The target is an anti-sigma factor antagonist from Streptomyces.

Target sequence: MTTHEGVPVVRLHGDLDEENVHDLDRLLAAAAAEGSTRTVVDLSRAHFVDSSVLHALLDAHAAHERAGAVLVLAGPLHVPVRRLFEVTGTAPAFRMADSLEAAITW

Starting nanobody, numbered sequentially along its chain: EVQLVESGGGVVQPGGSLRLSCAASGFTSRDTIDYWYRQAAGIERELIATILWFGWTNYVDSVKGRFTISRDNSENTMYLQMNSLRAEDTGLYYCARIPMDDVDEKYWGQGTLVTVSS

Folding the sequences together gives this model.
């Protein structure tokens, strides 16, 4: 997790699956509890997102809302990742930006 | 063989309630996206509710607060509780499922008819 202009940024890359999810959960929970008004998850380098990572992202979204904060997903999304959000119907539940810079200034 | 079988449709008065069931069999993954759709005469089938295997749900505005989608993973069954039914809720109700191990394959039930009439 890095910080860009005071905004926590979690960058994900490669194939994201069960092996990554515990670390992702911890990072996103810490960001939500820290009192930051915005957290960015950069998915632009993620080639695949599985069911466990989708679950973690939805939990983090809900945790941010409870804390009065915003979770933003940054693209551009690779086709398999965008397909996942589309078929599950979860894309409208998230705040999505076309780039990391757009997500940081959300 | 993969199957979805709806039940619970019937005739009910306005303001009444019905609970639809959709029994699933033959699926290898328990991580699924489950849906209820409905189709009124002369209209395209519309999605009304979604539930993921871990309980995340979403509804179209016209049914929010009146309908509840749920699932029982131990019985591999999804449900639609419909309360405060209105005449415009009349239609054929379908369950559908996409398994996460094959997101390009959507499976459909046969439909169960709901009629809301005095």
């Amino acid at each position: 997790m890095t910080t860009h202009e005071g905004v926590p940024v979690v960058r994900l890359h490669g194939d994201l699956d069960e092996e990554n999810v515990h670390d992702l959960d911890r990072l996103l929970a810490a960001a939500a509890a820290e009192g930051s008004t915005r957290t960015v998850v950069d998915l632009s380098r993620a080639h695949f997102v599985d069911s466990s990572v989708l679950h973690a992202l939805l939990d983090a979204h809900a945790a941010h809302e409870r804390a009065g904060a915003v979770l933003v997903l940054a693209g551009p999304l690779h086709v398999p990742v965008r397909r996942l959000f589309e078929v599950t119907g979860t894309a409208p539940a998230f705040r999505m930006a076309d780039s990391l810079e757009a997500a940081i200034t959300w | 063989e993969v199957q979805l079988v709806e039940s619970g449709g019937g005739v009910v008065q306005p303001g009444g309630s019905l609970r639809l069931s959709c029994a699933a069999s033959g699926f290898t993954s328990r991580d699924t996206i489950d849906y209820w759709y409905r189709q009124a005469a002369g209209i395209e089938r519309e999605l009304i509710a979604t539930i993921l295997w871990f309980g995340w749900t979403n509804y179209v505005d016209s049914v929010k607060g009146r309908f509840t989608i749920s699932r029982d993973n131990s019985e591999n069954t999804m449900y639609l509780q419909m309360n405060s039914l209105r005449a415009e809720d009349t239609g054929l109700y379908y369950c559908a499922r996409i398994p996460m191990d094959d997101v390009d394959e959507k499976y459909w039930g046969q439909g169960t008819l709901v009629t809301v009439s005095s």

Every structure we discuss, and every gain or loss in binding, is computed rather than measured.

## Mutant 1: I33->G

We change the binder by I33->G, and what follows is a predicted enhancement of binding. This CDR1 isoleucine rests on the target's T88, whereas glycine makes no lasting contact. The binder's Y35 and M100 now settle against T88 instead: Y35 moves its backbone hydrogen bond from the target's V87 to T88, and M100 leaves the target's L84. Removing a side chain may give its neighbours room to fit. This mutant becomes our baseline, the design that subsequent swaps build on.

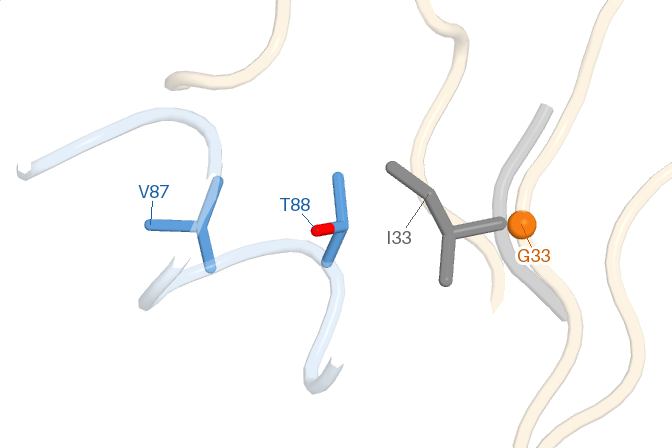
I33->G near target V87 and T88, with the old side chain gray, the new one orange and target residues blue. Dashes in these pictures mark polar contacts in a single prediction; the text counts only contacts that most of the models share.

## Mutant 2: W53->L

Relative to the baseline, W53->L is predicted to make a far poorer binder. The CDR2 tryptophan lies against the target's S51, and with leucine the complex cannot be placed reliably. Perhaps a short, branched chain cannot replace that broad ring. We keep the baseline.

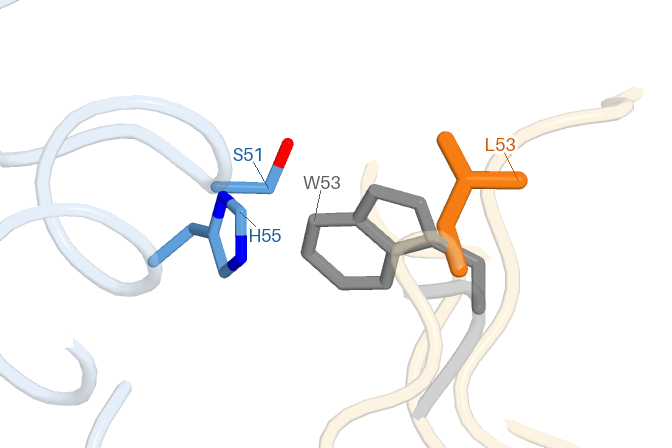
W53->L beside target S51 and H55.

## Mutant 3: Y35->H + F54->N

For Y35->H + F54->N, modelled binding deteriorates. In the baseline, Y35 holds the target's T88, while F54, in CDR2, covers the target's H55 and L58. Both replacements are smaller and polar, but with no dependable pose and two swaps together, we cannot divide the blame.

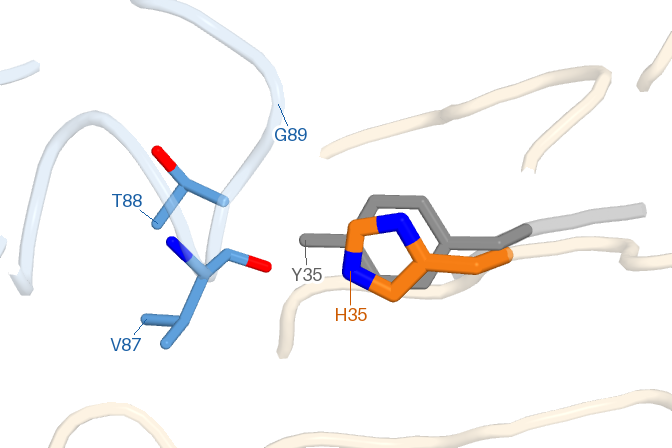
Y35->H beside target V87, T88 and G89.

## Mutant 4: V103->F

Now we assess V103->F, and this mutant is expected to bind less strongly than the baseline. The CDR3 valine touches the target's V87, and phenylalanine reaches L84 as well. Added hydrophobic contact usually sounds helpful, so the contacts alone do not explain this loss.

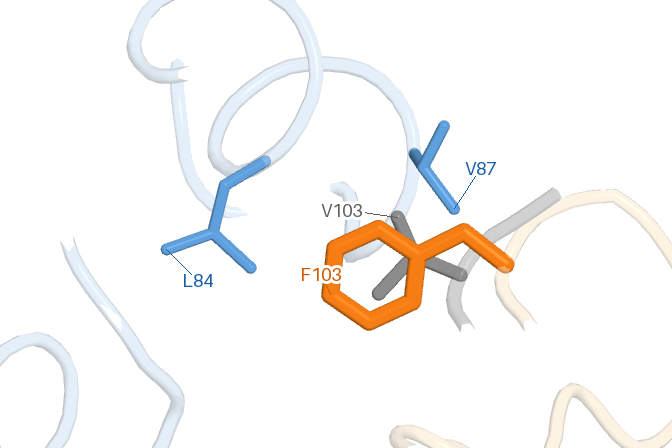
V103->F with target L84 and V87.

## Mutant 5: W53->Y + D104->E

According to the structural model, W53->Y + D104->E greatly increases binding. Tyrosine stays against the target's S51 and adds a hydrogen bond to it, while the binder's D31 loses its own bond to that serine. In CDR3, glutamate preserves aspartate's salt bridge to the target's R83, using a longer side chain. The new hydrogen bond could help, as could an easier reach to arginine, but neither swap is tested alone. We carry both forward as the new baseline.

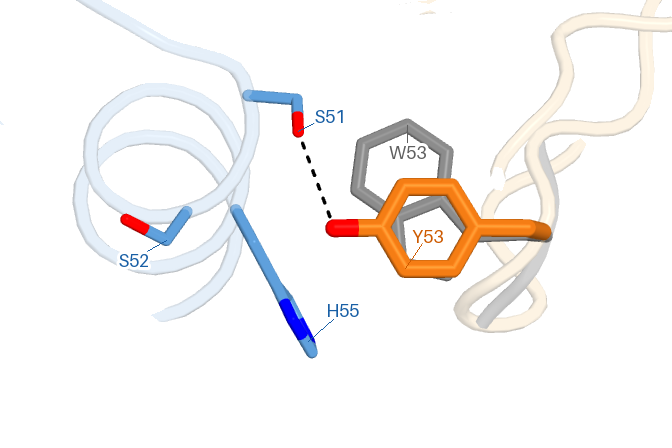
W53->Y near target S51, S52 and H55.

## Mutant 6: Y35->K + M100->Y

With Y35->K + M100->Y, the predicted interaction is severely undermined. Both original residues touch the target's T88, and M100, in CDR3, also reaches the target's S51. No trustworthy pose emerges for the mutant. A new charge, or a rigid ring replacing flexible methionine, could disturb this shared patch.

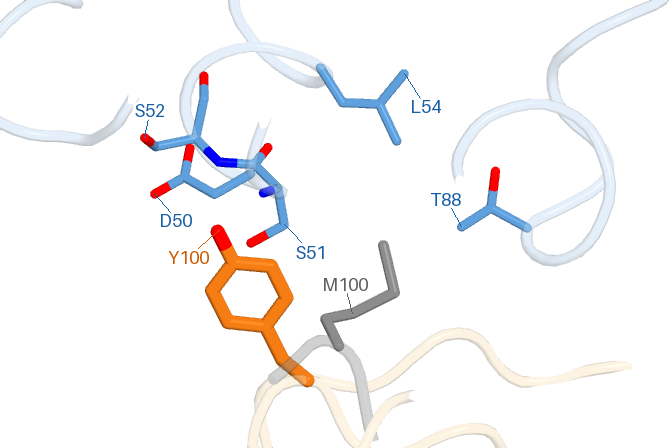
M100->Y laid onto the earlier pose, near target S51, L54 and T88.

## Mutant 7: Y53->L

The next swap is Y53->L, and the computed result is a large impairment of binding. Leucine offers the target's S51 neither a flat ring nor a side-chain hydrogen bond, and the binder's placement becomes uncertain. Leucine has now fared badly against both tryptophan and tyrosine, which suggests that hydrophobicity alone is insufficient here.

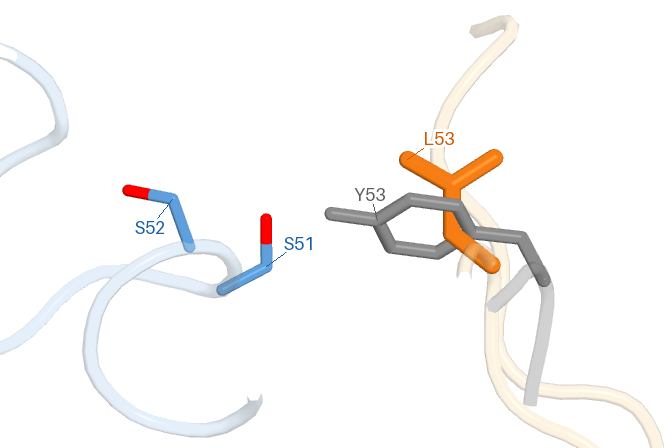
Y53->L beside target S51 and S52.

## Mutant 8: F54->Y

Compared with the baseline, F54->Y gives a poorer binder in the prediction. The ring keeps the target's L58 but leaves H55 for H61 and A62, hydrogen bonding to H61.

Notice that the whole pose shifts. The binder's Y53 loses its bond to target S51, and its W56 comes off target L58 and T90. Its D31 gains a bond to target H55 but also approaches the like-charged target D59. The new hydrogen bonds apparently do not repay those costs, so phenylalanine stays.

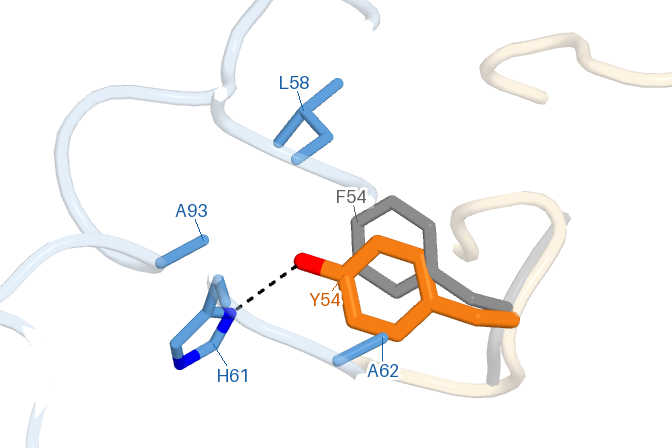
F54->Y near target L58, H61 and A62, with the old binder laid onto the new pose.

## Mutant 9: E104->W

For E104->W, binding is expected to deteriorate sharply. Glutamate pairs with the target's positively charged R83, while tryptophan is neutral and leaves us without a convincing complex. Loss of the salt bridge is a likely cause, though the added bulk may matter too.

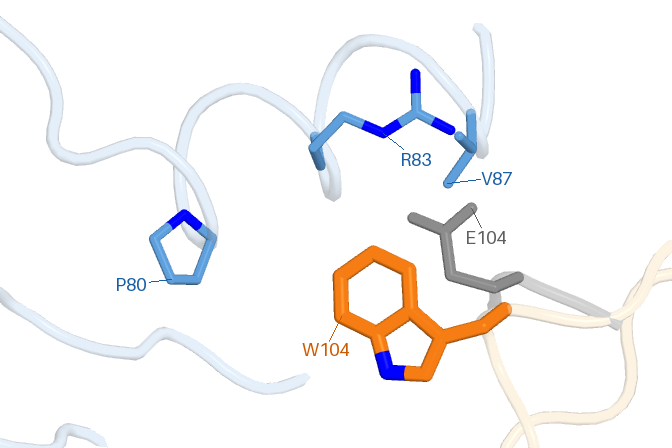
E104->W laid onto the earlier pose, near target P80, R83 and V87.

## Mutant 10: Y53->H

When we assess Y53->H, the modelled mutant binds far less strongly than the baseline. Tyrosine both touches and hydrogen bonds to the target's S51; with histidine, no reliable arrangement is found. Histidine is aromatic and can form hydrogen bonds, so its shortcoming may be size or reach.

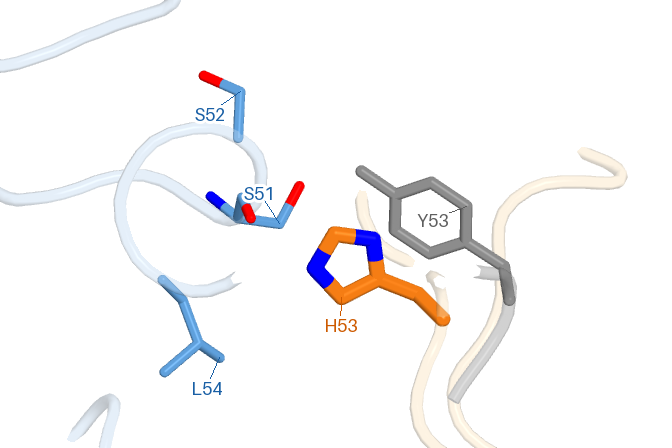
Y53->H laid onto the earlier pose, near target S51, S52 and L54.

## Mutant 11: Y35->T

In the structural model, Y35->T decreases binding. Tyrosine leans on the target's T88 and bonds to its backbone, whereas threonine has no persistent contact with the target. Both carry a hydroxyl, but threonine's presumably sits too close to the binder's own backbone to span the gap.

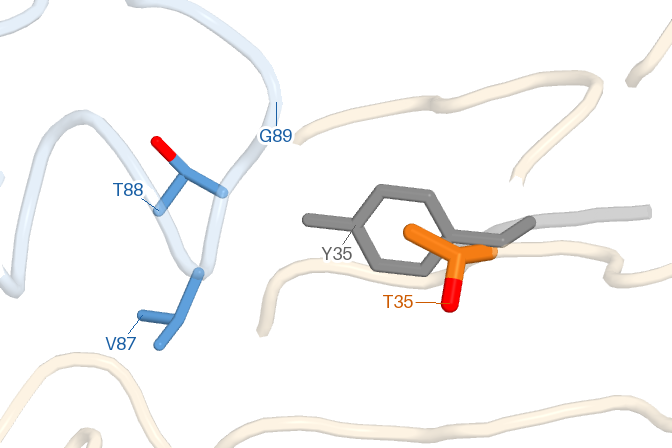
Y35->T with target V87, T88 and G89.

## Mutant 12: F54->Y + W56->Y

Due to F54->Y + W56->Y, the computed interaction is greatly weakened. The pose shifts, with Y54 again bonding to the target's H61. In CDR2, W56 had covered the target's L58, T90 and A93; Y56 instead meets P92 and A93, bonding to the P92 backbone.

Elsewhere, the binder's Y53 loses its bond to target S51, and its M100 leaves target S51 and T88. Its D31 again bonds to target H55 while nearing D59. Once more, new polar contacts seem a poor trade for the original fit.

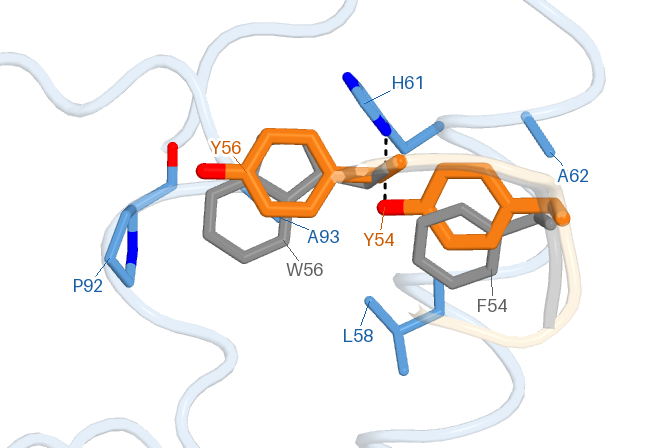
F54->Y + W56->Y near target L58, H61, P92 and A93, with the old binder laid onto the new pose.

## Mutant 13: Y35->L + W56->M

We alter the binder by Y35->L + W56->M, and a major impairment is predicted. Leucine cannot reproduce tyrosine's bond to the target's T88 backbone, and methionine lacks the wide face that tryptophan lays across the target's L58, T90 and A93. Either could matter, and the mutant's pose is too uncertain to say more.

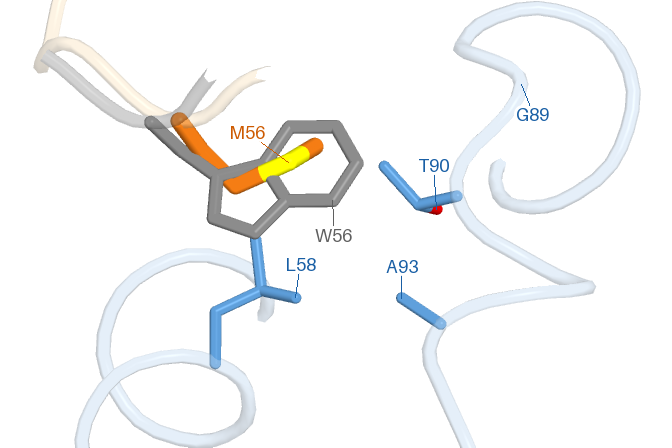
W56->M among target L58, G89, T90 and A93.

## Mutant 14: L52->G

Against the baseline, L52->G makes a much poorer binder by computation. This CDR2 leucine only grazes the target's L54, L58, T88 and T90, yet without it no credible pose appears. Such light contacts hardly explain the loss. Leucine may support the neighbouring aromatic residues, or glycine may make the loop too flexible.

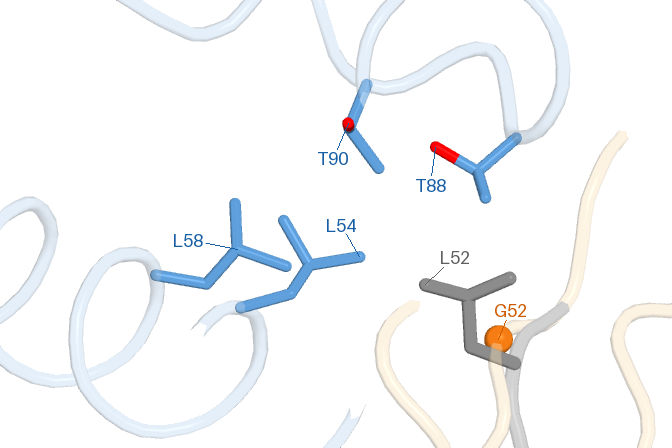
L52->G laid onto the earlier pose, near target L54, L58, T88 and T90.

## Mutant 15: Y53->F + W56->Y

For Y53->F + W56->Y, predicted binding falls steeply. F53 still touches the target's S51, and Y56 meets the same target residues as tryptophan: L58, T90 and A93. The evident loss is the hydrogen bond to S51. That hints at a role for the Y53 hydroxyl, but the smaller ring at position 56 could also be responsible.

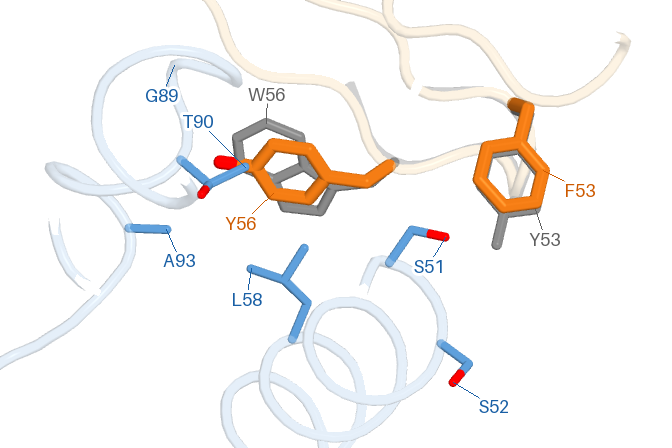
Y53->F + W56->Y near target S51, L58, T90 and A93.

## Mutant 16: F54->H

Assessing F54->H, we find a mutant predicted to bind far more weakly than the baseline. Histidine trades the target's H55 and L58 for D59 and A62, hydrogen bonding to D59, and the binder moves. Its D31 gains target H55 and its L52 settles on target T90, but its Y53 loses the bond to target S51 and its W56 leaves target L58 and T90. As with tyrosine, a polar ring here seems to encourage a less favorable pose.

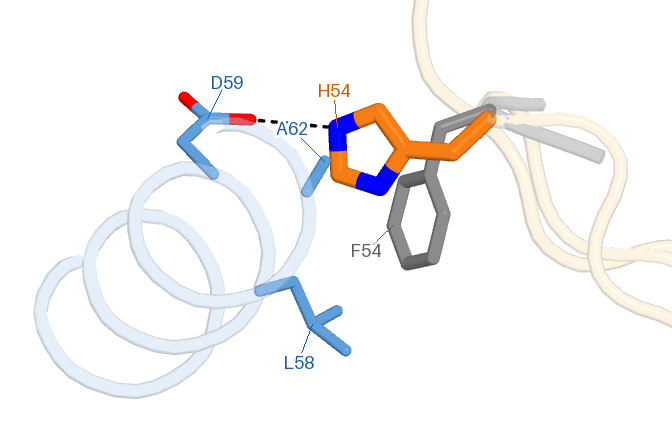
F54->H near target L58, D59 and A62, with the old binder laid onto the new pose.

## Mutant 17: V103->I

The structural model indicates that V103->I increases binding. Isoleucine retains valine's contact with the target's V87 and extends to R83 and L84 on the same helix. Recall that phenylalanine also reaches L84, yet fares worse. A modest extension that keeps valine's branched shape may suit this surface better than a large ring. This mutant becomes the baseline.

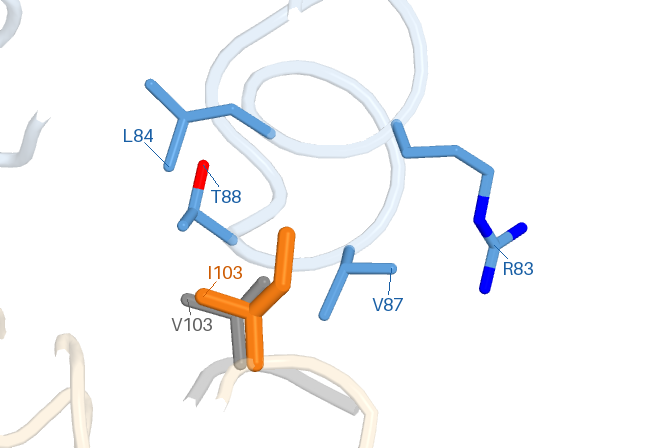
V103->I with target R83, L84, V87 and T88.

## Mutant 18: L52->G + Y53->I

With L52->G + Y53->I, the modelled interaction is badly undermined, and no pose can be trusted. Glycine at 52 is already damaging alone, and isoleucine cannot supply tyrosine's hydrogen bond to the target's S51. We cannot tell how much the second swap adds, and we keep neither.

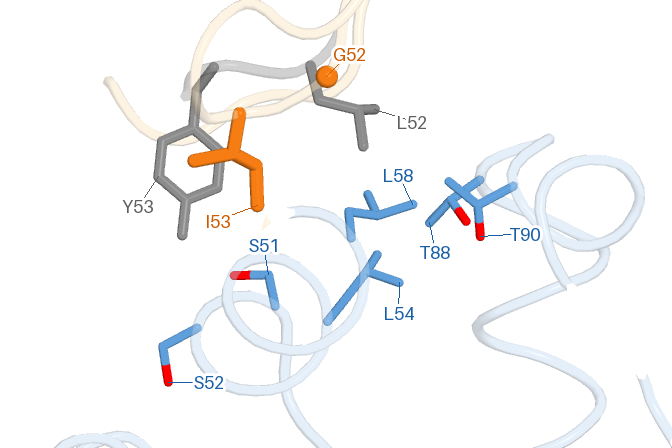
L52->G + Y53->I laid onto the earlier pose, near target S51, L54, L58 and T88.

## The resulting design

Our best design carries I33->G + W53->Y + V103->I + D104->E. It has a confidently modelled interface and is predicted to bind far better than the starting nanobody.

Its sequence is: EVQLVESGGGVVQPGGSLRLSCAASGFTSRDTGDYWYRQAAGIERELIATILYFGWTNYVDSVKGRFTISRDNSENTMYLQMNSLRAEDTGLYYCARIPMDDIEEKYWGQGTLVTVSS

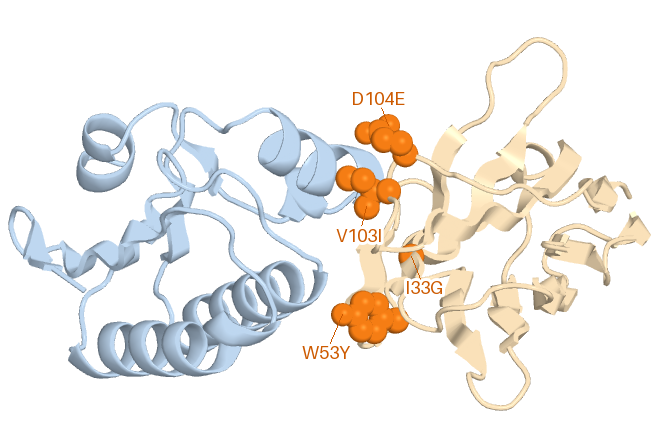
The whole final complex, with the target pale blue, the binder pale orange and side chains that differ from the start as orange spheres.

So what does this target want from a binder? In CDR2, the predictions favor aromatic residues with distinct jobs: Y53 hydrogen bonds to target S51, nonpolar F54 covers target H55 and L58, and broad W56 spans target L58, T90 and A93. They also favor keeping the binder's L52, despite its light contacts.

In CDR1, they favor a tyrosine at 35 that reaches the target's T88 backbone, with glycine rather than isoleucine at 33. In CDR3, the preferred design sets I98 on target V87, M100 against target S51 and T88, branched I103 along target R83, L84 and V87, and an acidic residue at 104 opposite R83.

The predictions argue against leucine or histidine at 53, a short side chain at 35, glycine at 52, and bulky rings at 103 or 104. They also warn against polar rings at 54, where a new hydrogen bond comes with a shifted pose and lost contacts elsewhere.